# Substitution Analysis of a Nanobody Interface with a DUF1801 Domain-Containing Protein

The target is a DUF1801 domain-containing protein from *Paludibaculum*, and the binder is a nanobody of 117 residues, numbered sequentially along the chain shown.

Target sequence: MDKSTKSKSAVTSGSSAKPGSVEQWVARLSPEQQAIFAEVRDTVAQQAPAAAVLIKWGHPIWDSGGPFILFKPATHHVTLGFWHGTALPDPEGLLEGEGGSVRHIKLRVPGDLRKFPVDQWIQKVLALNAEVGDASKRK

Starting binder sequence: QVQLQESGGGLVQPGGSLRLSCAASGSFSSISFMGWYRQAPGKQRELVAAIRRSGRKVYADSVKGRFTISRDNAKNTVYLQMNSLKPEDTAVYYCTALLRYDHGEYWGQGTQVTVSS

This is the structural model for those sequences.
Amino acid sequence: MDKSTKSKSAVTSGSSAKPGSVEQWVARLSPEQQAIFAEVRDTVAQQAPAAAVLIKWGHPIWDSGGPFILFKPATHHVTLGFWHGTALPDPEGLLEGEGGSVRHIKLRVPGDLRKFPVDQWIQKVLALNAEVGDASKRK
Amino acid sequence: QVQLQESGGGLVQPGGSLRLSCAASGSFSSISFMGWYRQAPGKQRELVAAIRRSGRKVYADSVKGRFTISRDNAKNTVYLQMNSLKPEDTAVYYCTALLRYDHGEYWGQGTQVTVSS
Repeated sequence: MDKSTKSKSAVTSGSSAKPGSVEQWVARLSPEQQAIFAEVRDTVAQQAPAAAVLIKWGHPIWDSGGPFILFKPATHHVTLGFWHGTALPDPEGLLEGEGGSVRHIKLRVPGDLRKFPVDQWIQKVLALNAEVGDASKRK
Repeated sequence: QVQLQESGGGLVQPGGSLRLSCAASGSFSSISFMGWYRQAPGKQRELVAAIRRSGRKVYADSVKGRFTISRDNAKNTVYLQMNSLKPEDTAVYYCTALLRYDHGEYWGQGTQVTVSS
């Protein structure tokens, strides 16, 4: 029988990954995308020093009282997603996305993060997580 | 839809200046930011400068103090004043615009800038 051990022996897909697994995941990116990841990581560390980063649903996700940033590479850019995206201050219309509450920006080269007020967005999403908790778990 | 048309590229000596223009035309409500990228042969594309709807400006470190981005909102046009040009600035310069309300990001066809003796 070719039934692997329920293939689901990795039954925790979507749950927290061990320390170091983010590094292994990042190492498979192009050099440009690795540099973008480092810029995001540094920015989050400055704004949210207590946040953890872990692989969930196949991608790095930053979590502090709930998920708040998703790092999703594509062929020609990185999509940087924000939980509570519909509640973030965006008078300039910089956030993209439709449907639920997640909104995103696209980062094409190192340095692109500087085009966006990510510091403000991180601070707001942290405040929302503290006030209302992890919306993904309560719905 | 939106079209972006660059102009103002050309050949210039080191230390010289050029002014690039990029006009947005078509059917859209407003633009969240406009900006410039460049790509030299065999190199990765890089951000040069961007200006947000608020007027806030962003520059690559390699061009700070030499390049100035500005915008004419009435004409939906962005400008890049490039001073003290160096051979390393030689590239195709591409205009980009992000449309407000998730209408996406648009790109021009590019204009060549060549800095050579």

All structures and outcomes in this section are computed, not measured: effects on binding are predictions, obtained by scoring interfaces that a model generates. Whether any of these sequences binds in reality is unknown.

The modelled site on the target combines an acidic and a basic region. Its loop from Pro91 to Glu96 carries two acids, Glu92 and Glu96, around Gly93, Leu94 and Leu95. Beside it lie the basic residues Arg108, Arg114 and Lys115, with Phe116 and Pro117 adding nonpolar surface.

In the starting sequence, binder residues Ser32, Arg52, Ser54 and Arg100 address the Pro91–Gly93 stretch. Arg52 forms a salt bridge with Glu92, and Ser54 hydrogen-bonds to the same residue through both its backbone and its side chain. Binder Phe33 and Leu98 lie against Leu94, while binder Asp61 and Glu105 form salt bridges with target Arg114 and Arg108. Each candidate below is compared with the parent sequence, meaning the best sequence at that point.

## 1. Ser54→Arg

The first candidate carries Ser54→Arg in CDR2. It scores far below the parent sequence, which is retained. Ser54 makes two hydrogen bonds to target Glu92 and rests against it. With arginine, the model settles on no reliable binding arrangement, so no new contacts can be read. The opposite charges of arginine and Glu92 should attract, so the likelier problem is size: a long side chain replaces a very small one at a close contact.

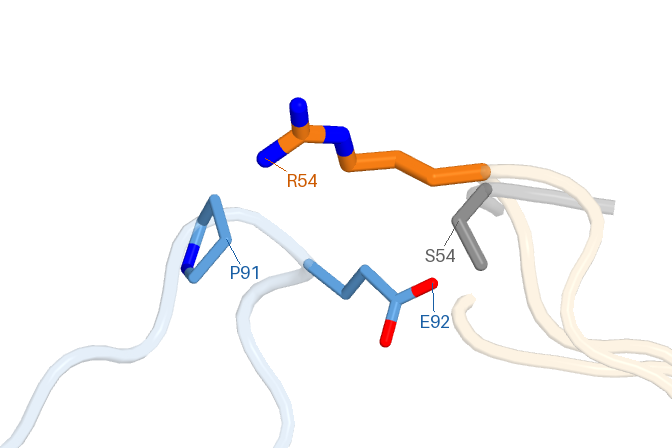
Close-up of Ser54→Arg, with the old side chain in gray, the new one in orange and target residues Pro91 and Glu92 in blue. These views use one predicted model apiece and draw its polar contacts as dashes; the text follows the consensus of the predictions, so the two can differ.

## 2. Tyr101→Leu

This candidate replaces an aromatic CDR3 residue through Tyr101→Leu. The substitution is predicted to be tolerated, with a score essentially level with the parent sequence, which stays in place. Neither tyrosine nor leucine keeps a steady contact with the target. The loss of an aromatic ring and its hydroxyl group therefore probably costs little here.

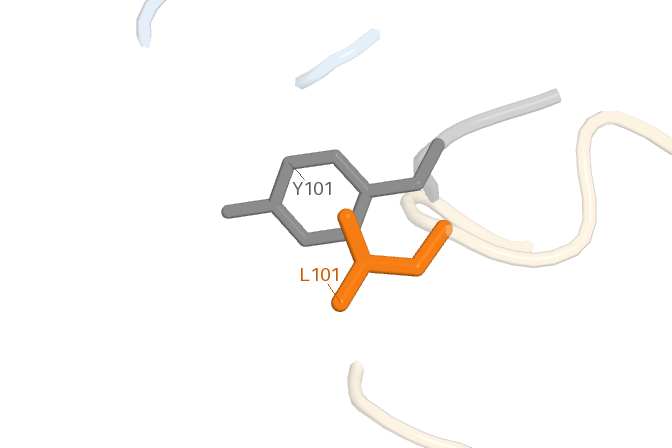
Close-up of Tyr101→Leu, with no target residue close enough to be drawn.

## 3. Leu98→Tyr

Here the substitution is Leu98→Tyr, also in CDR3. It is predicted to be severely damaging, and the parent sequence is kept. Leu98 lies against target Leu94. Tyrosine preserves that contact and even adds a side-chain hydrogen bond to the backbone of Leu94, while binder His103 gains one to the backbone of Gly93. Elsewhere, however, Ser54 loses both hydrogen bonds to Glu92, and Ser32 loses its bond to the backbone of Gly93. The larger side chain may gain its local contacts at the expense of the CDR1 and CDR2 contacts.

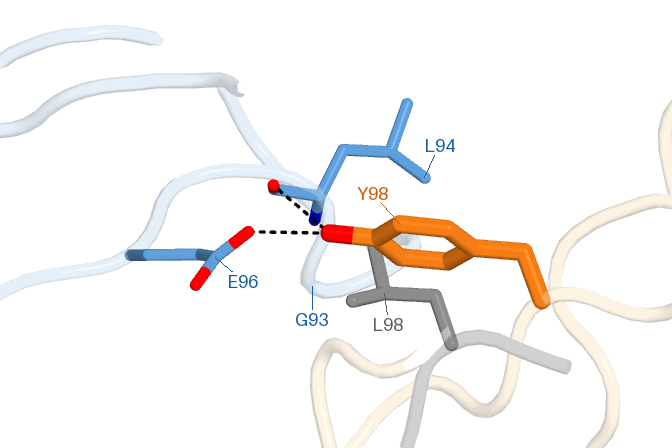
Close-up of Leu98→Tyr, with target residues Gly93, Leu94 and Glu96.

## 4. Leu98→Asn

The same position now receives a smaller, polar residue, Leu98→Asn. The candidate scores below the parent sequence and is not carried forward. Asparagine gives up the contact with target Leu94 and only grazes Arg108. Ser32 also loses its hydrogen bonds to the backbones of Glu92 and Gly93, and Ser54 loses its backbone bond to Glu92. A polar amide is probably a poor substitute for leucine against a nonpolar neighbor.

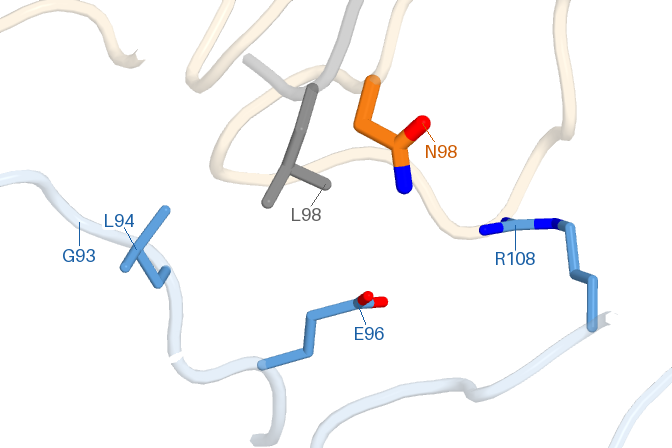
Close-up of Leu98→Asn, with target residues Gly93, Leu94, Glu96 and Arg108.

## 5. Leu99→Asp

The next candidate carries Leu99→Asp, one residue further along CDR3. It is predicted to be damaging, so the parent sequence stands. Leu99 has only a marginal contact with target Gly93, and aspartate has no steady one. The local change is thus too small to explain the result. The wider interface shifts more: Ser32 loses its bonds to the backbones of Glu92 and Gly93, and Ser54 no longer rests against Glu92. New contacts from Leu47 to Gly111 and from His103 to the backbone of Gly93 do not appear to compensate.

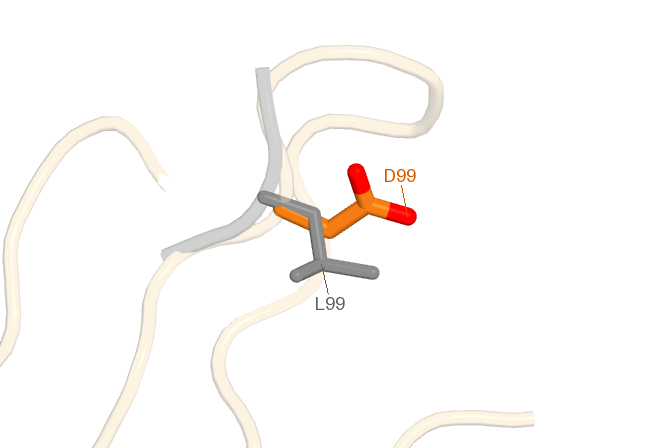
Close-up of Leu99→Asp, with the old binder laid onto the new pose and no target residue close enough to be drawn.

## 6. Arg100→Glu

Arg100→Glu reverses a charge in CDR3. The candidate falls far below the parent sequence, which remains the reference. The arginine side chain hydrogen-bonds to the backbone of target Pro91. With glutamate, the predicted interface is too uncertain to interpret. Since Glu92 is the next target residue, repulsion between two acids is a plausible cause.

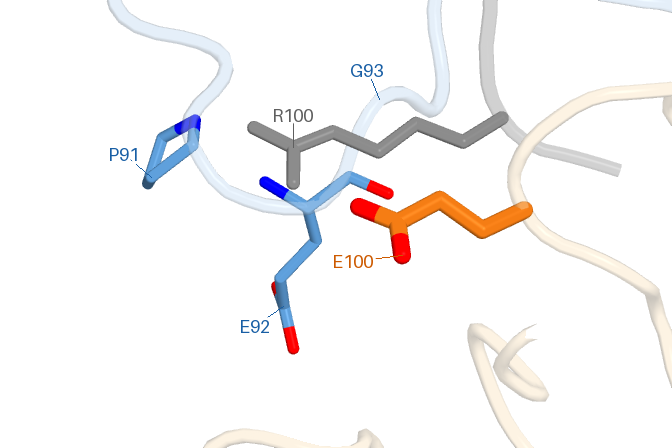
Close-up of Arg100→Glu, with target residues Pro91, Glu92 and Gly93.

## 7. Phe33→Val

In CDR1, Phe33→Val exchanges a large aromatic residue for a small aliphatic one. The substitution is predicted to be advantageous, and this candidate becomes the parent sequence. Phe33 lies against target Leu94, Lys115 and Phe116, whereas valine makes only slight contact with Leu94. Ser32 also loses its bond to the backbone of Gly93 but keeps the one to Glu92. In exchange, Leu98 now reaches Phe116. The smaller side chain may leave room for that contact, although the contacts as a whole do not fully account for the gain.

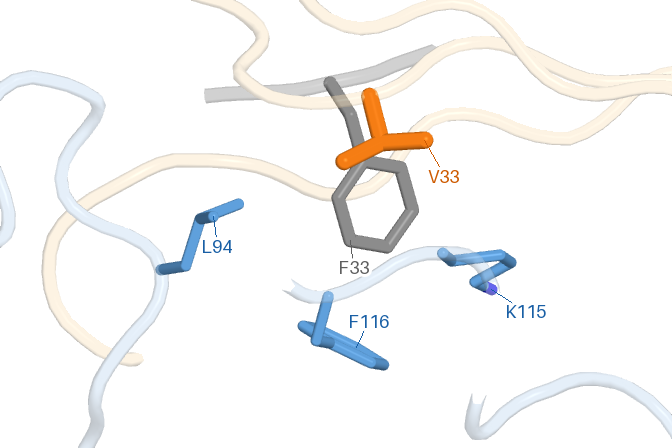
Close-up of Phe33→Val, with target residues Leu94, Lys115 and Phe116.

## 8. Ser32→Glu

Ser32→Glu places an acid in CDR1, next to the newly introduced Val33. It scores far below the parent sequence, which is unchanged. The serine side chain hydrogen-bonds to the backbone of target Glu92, but the glutamate variant yields no dependable interface. The new side chain is both longer and negatively charged, and either property could be unfavorable so close to Glu92.

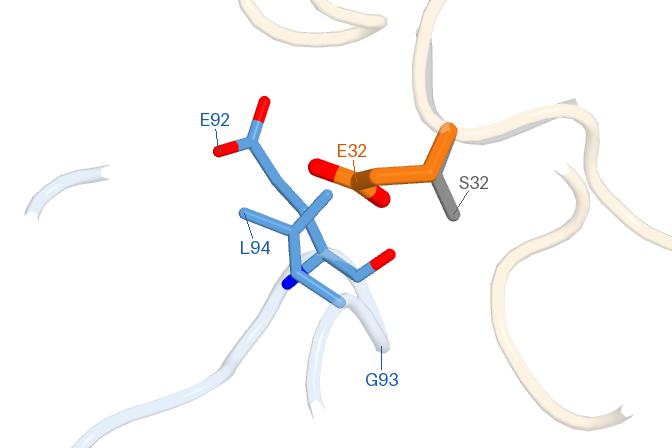
Close-up of Ser32→Glu, with the variant laid onto the earlier design's pose and target residues Glu92, Gly93 and Leu94.

## 9. Ser32→Lys + Ser54→Tyr + Asp102→Asn

This candidate combines Ser32→Lys, Ser54→Tyr and Asp102→Asn. Together they are predicted to be strongly damaging, and the parent sequence is retained. Ser32 and Ser54 supply the hydrogen bonds to target Glu92, while Asp102 lies against Glu96 despite their like charges. No trustworthy arrangement emerges for the triple variant. Two small serines give way to much larger residues, which may be harmful, but the three effects cannot be separated.

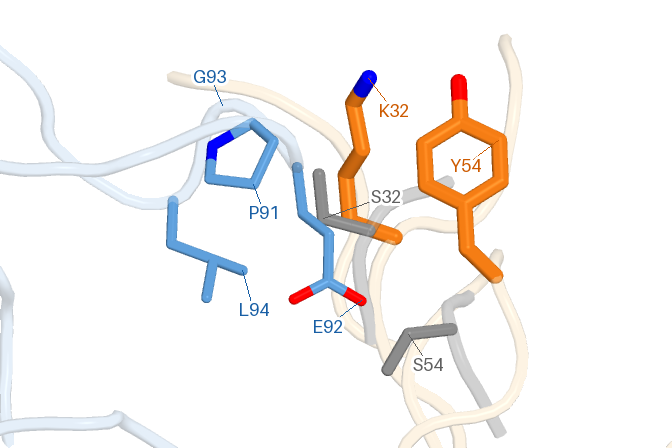
Close-up of Ser32→Lys and Ser54→Tyr, with target residues Pro91, Glu92, Gly93 and Leu94.

## 10. Ser54→Asn + Leu98→Ile + Glu105→Arg

Three substitutions are again made together: Ser54→Asn, Leu98→Ile and Glu105→Arg. The candidate ranks far below the parent sequence, which persists. In that parent, Ser54 bonds to target Glu92, Leu98 rests on Phe116, and Glu105 forms salt bridges with Arg108 and Lys115. The model offers no clear interface for the variant. Arginine at position 105 would face two basic residues, a probable source of repulsion, but its share of the loss is not isolated.

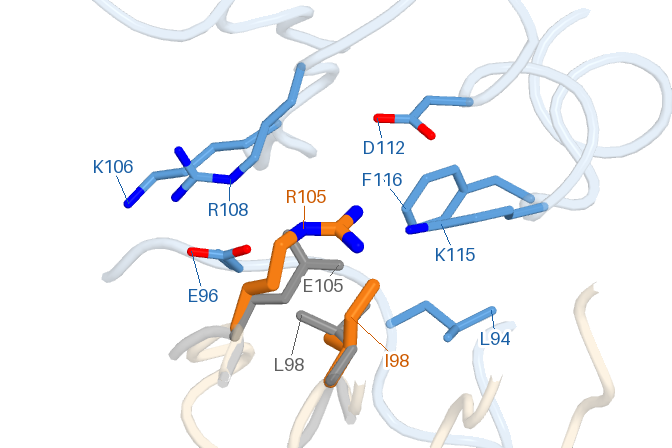
Close-up of Glu105→Arg and Leu98→Ile, with the variant laid onto the earlier design's pose and target residues Leu94, Glu96, Lys106, Arg108, Asp112, Lys115 and Phe116.

## 11. Arg52→His

Arg52→His alters a basic residue in CDR2. It is predicted to be severely damaging, leaving the parent sequence as it was. Arg52 forms a salt bridge with target Glu92 and also lies against Pro117. For histidine, no interface is predicted with any certainty. Histidine is shorter and carries a weaker positive charge at neutral pH, so it is probably a poor partner for Glu92.

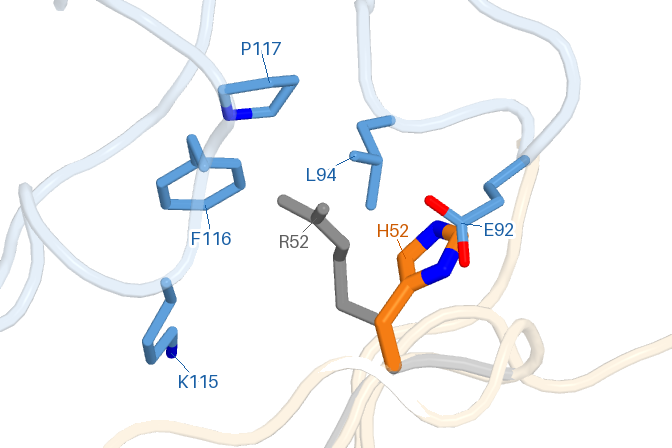
Close-up of Arg52→His, with the variant laid onto the earlier design's pose and target residues Glu92, Leu94, Lys115, Phe116 and Pro117.

## 12. Ala50→Pro + Arg52→Tyr + Tyr101→Trp

This candidate joins Ala50→Pro, Arg52→Tyr and Tyr101→Trp. It scores below the parent sequence and is set aside. Several contacts grow: Pro50 touches target Arg114 as well as Lys115, Tyr52 lies against Lys115, Phe116 and Pro117 and bonds to the backbones of the first two, and Trp101 covers Gly93. Yet the salt bridge from residue 52 to Glu92 disappears, as do both hydrogen bonds from Ser54 to Glu92. Losing these polar links to an acid may outweigh the added surface, though no single substitution can be blamed.

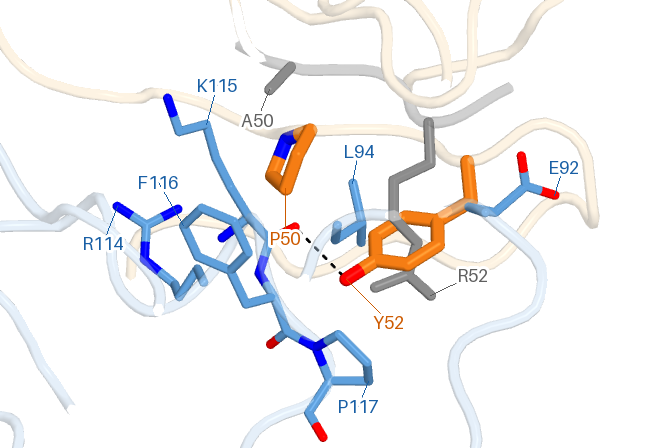
Close-up of Arg52→Tyr and Ala50→Pro, with target residues Glu92, Leu94, Arg114, Lys115, Phe116 and Pro117.

## 13. Arg100→Lys

Arg100→Lys preserves the positive charge in CDR3. The change is predicted to be neutral, and the parent sequence is kept. Arginine hydrogen-bonds to the backbone of target Pro91 and lies against Gly93; lysine retains only the second contact. Positive charge near Glu92 may matter more here than that one bond, which would also fit the poor result for glutamate.

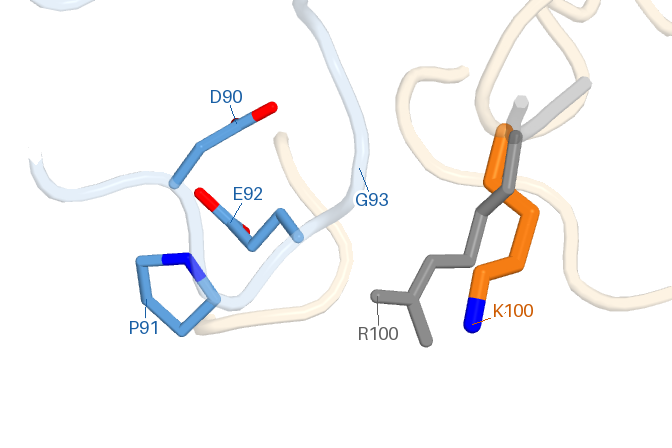
Close-up of Arg100→Lys, with target residues Asp90, Pro91, Glu92 and Gly93.

## 14. Ser54→Asn

Ser54→Asn is now examined alone. It scores below the parent sequence, which therefore continues. Both hydrogen bonds between Ser54 and target Glu92 vanish, and asparagine merely brushes that residue. Although asparagine is also polar, its greater size probably disturbs the close fit. The substitution is thus predicted to be harmful by itself, without the companions it has in candidate 10.

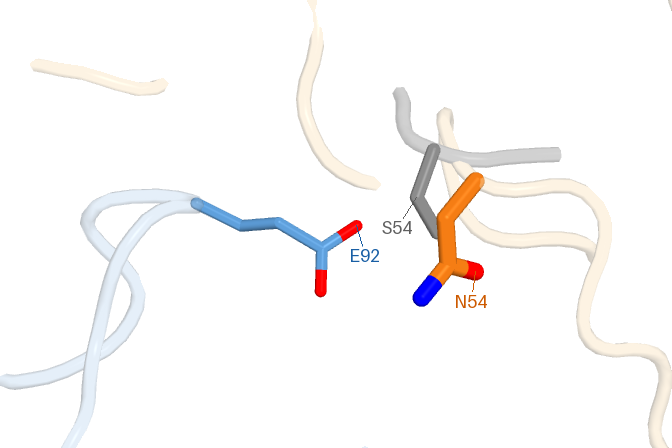
Close-up of Ser54→Asn, with target residue Glu92.

## 15. Leu98→Thr

Leu98→Thr introduces a smaller, more polar side chain. The candidate scores far below the parent sequence, which holds its place. Leu98 rests on target Phe116, and threonine finds no steady partner. Ser32 also loses its bond to the backbone of Glu92. His103 gains contacts with Gly93 and Glu96, and Glu105 now lies against Arg108, but these do not rescue the score. The loss of nonpolar contact is the likeliest reason.

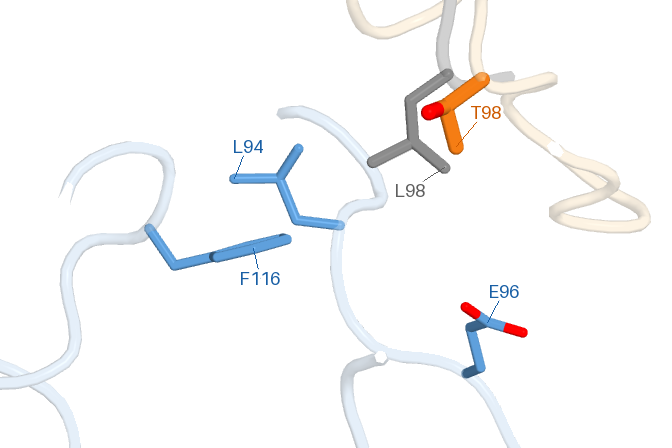
Close-up of Leu98→Thr, with target residues Leu94, Glu96 and Phe116.

## 16. Tyr59→Phe + Leu99→Phe + Glu105→Lys

The substitutions here are Tyr59→Phe, Leu99→Phe and Glu105→Lys. The combination is predicted to be highly damaging, and the parent sequence remains. Tyr59 bonds to target Arg114 through its backbone, Leu99 scarcely meets Gly93, and Glu105 forms salt bridges with Arg108 and Lys115. The variant gives no interface firm enough to describe. Lysine at 105 would turn attraction into repulsion, a reasonable suspicion that this combination cannot confirm.

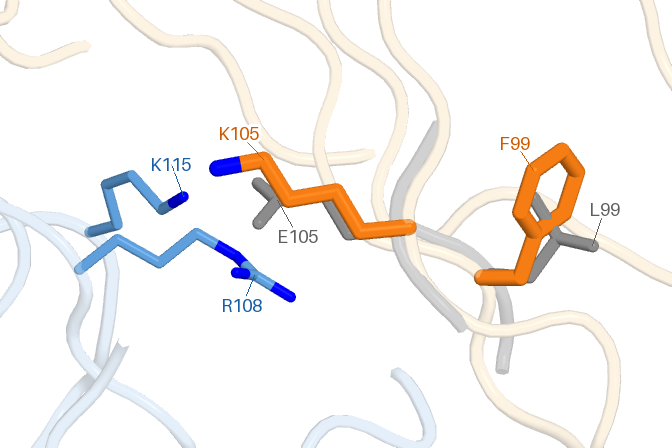
Close-up of Glu105→Lys and Leu99→Phe, with the variant laid onto the earlier design's pose and target residues Arg108 and Lys115.

## 17. Arg56→Ser + Val58→Asp + Tyr59→Ser

This candidate changes CDR2 through Arg56→Ser, Val58→Asp and Tyr59→Ser. It scores above the parent sequence and replaces it. Residue 56 has no steady target contact before or after. Asp58 keeps the contact of Val58 with target Arg114 and adds a salt bridge, while Ser59 preserves the backbone hydrogen bond to Arg114. Glu105 loses its salt bridge with Arg108. An acid facing Arg114 is the most visible gain, but the benefit belongs to the trio as tested.

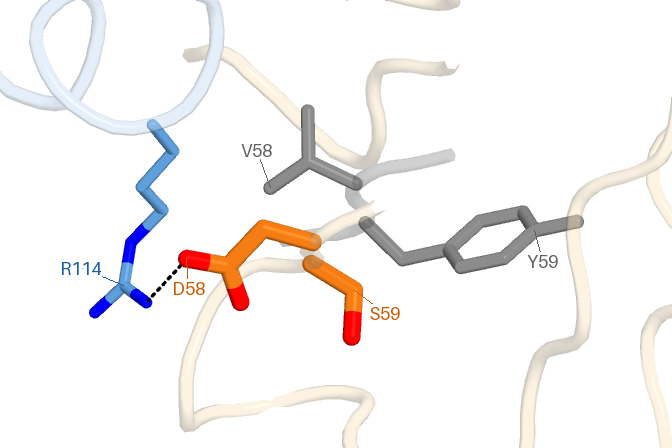
Close-up of Val58→Asp and Tyr59→Ser, with target residue Arg114.

## 18. Tyr101→Asp

Tyr101→Asp returns to CDR3. It is predicted to be advantageous, and the candidate becomes the parent sequence. In the preceding parent, Tyr101 shares a backbone-to-backbone hydrogen bond with target Gly93; Asp101 has no steady contact. Arg100 gains a side-chain bond to the backbone of Glu92, while Ser32 and Gln44 lose contacts with Glu92 and Glu32. These modest exchanges do not clearly explain the improvement.

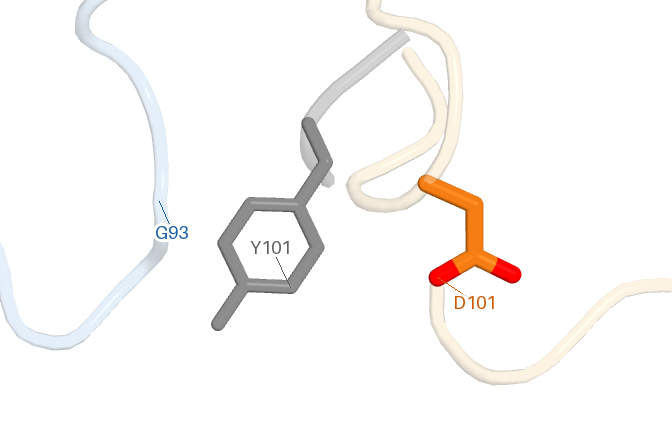
Close-up of Tyr101→Asp, with target residue Gly93.

## The best sequence and what the target favors

The best sequence overall carries Phe33→Val, Arg56→Ser, Val58→Asp, Tyr59→Ser and Tyr101→Asp, and scores far above the starting sequence.

Final binder sequence: QVQLQESGGGLVQPGGSLRLSCAASGSFSSISVMGWYRQAPGKQRELVAAIRRSGSKDSADSVKGRFTISRDNAKNTVYLQMNSLKPEDTAVYYCTALLRDDHGEYWGQGTQVTVSS

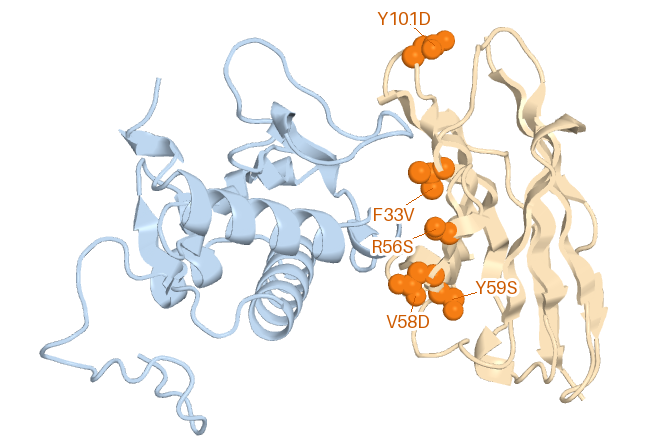
The whole final complex, with the target in pale blue, the binder in pale orange and the side chains that differ from the start as orange spheres.

The predictions favor a binder that matches the target's charges region by region. Around target Glu92, they favor arginine at 52 and a positive charge at 100, where lysine is tolerated but glutamate is strongly disfavored. Small serines at 32 and 54 also appear valuable. Arginine and asparagine each fail at 54, and glutamate fails at 32; tyrosine at 54 and lysine at 32 are seen only in a failed combination.

Around the basic residues, the predictions favor acids. Asp58 and Asp61 pair with Arg114, and Glu105 pairs with Lys115, although Asp58 is tested only with two other changes and Asp61 is never varied. Basic residues at 105 are best avoided, with the caution that both appear only in combinations.

Between these regions, leucine at 98 suits the nonpolar surface of Leu94 and Phe116. Tyrosine, asparagine and threonine all score lower there, and isoleucine is untested alone. Valine is preferred to phenylalanine at 33, so more contact is not always better. Position 101 accepts leucine and favors aspartate, for reasons the contacts leave open.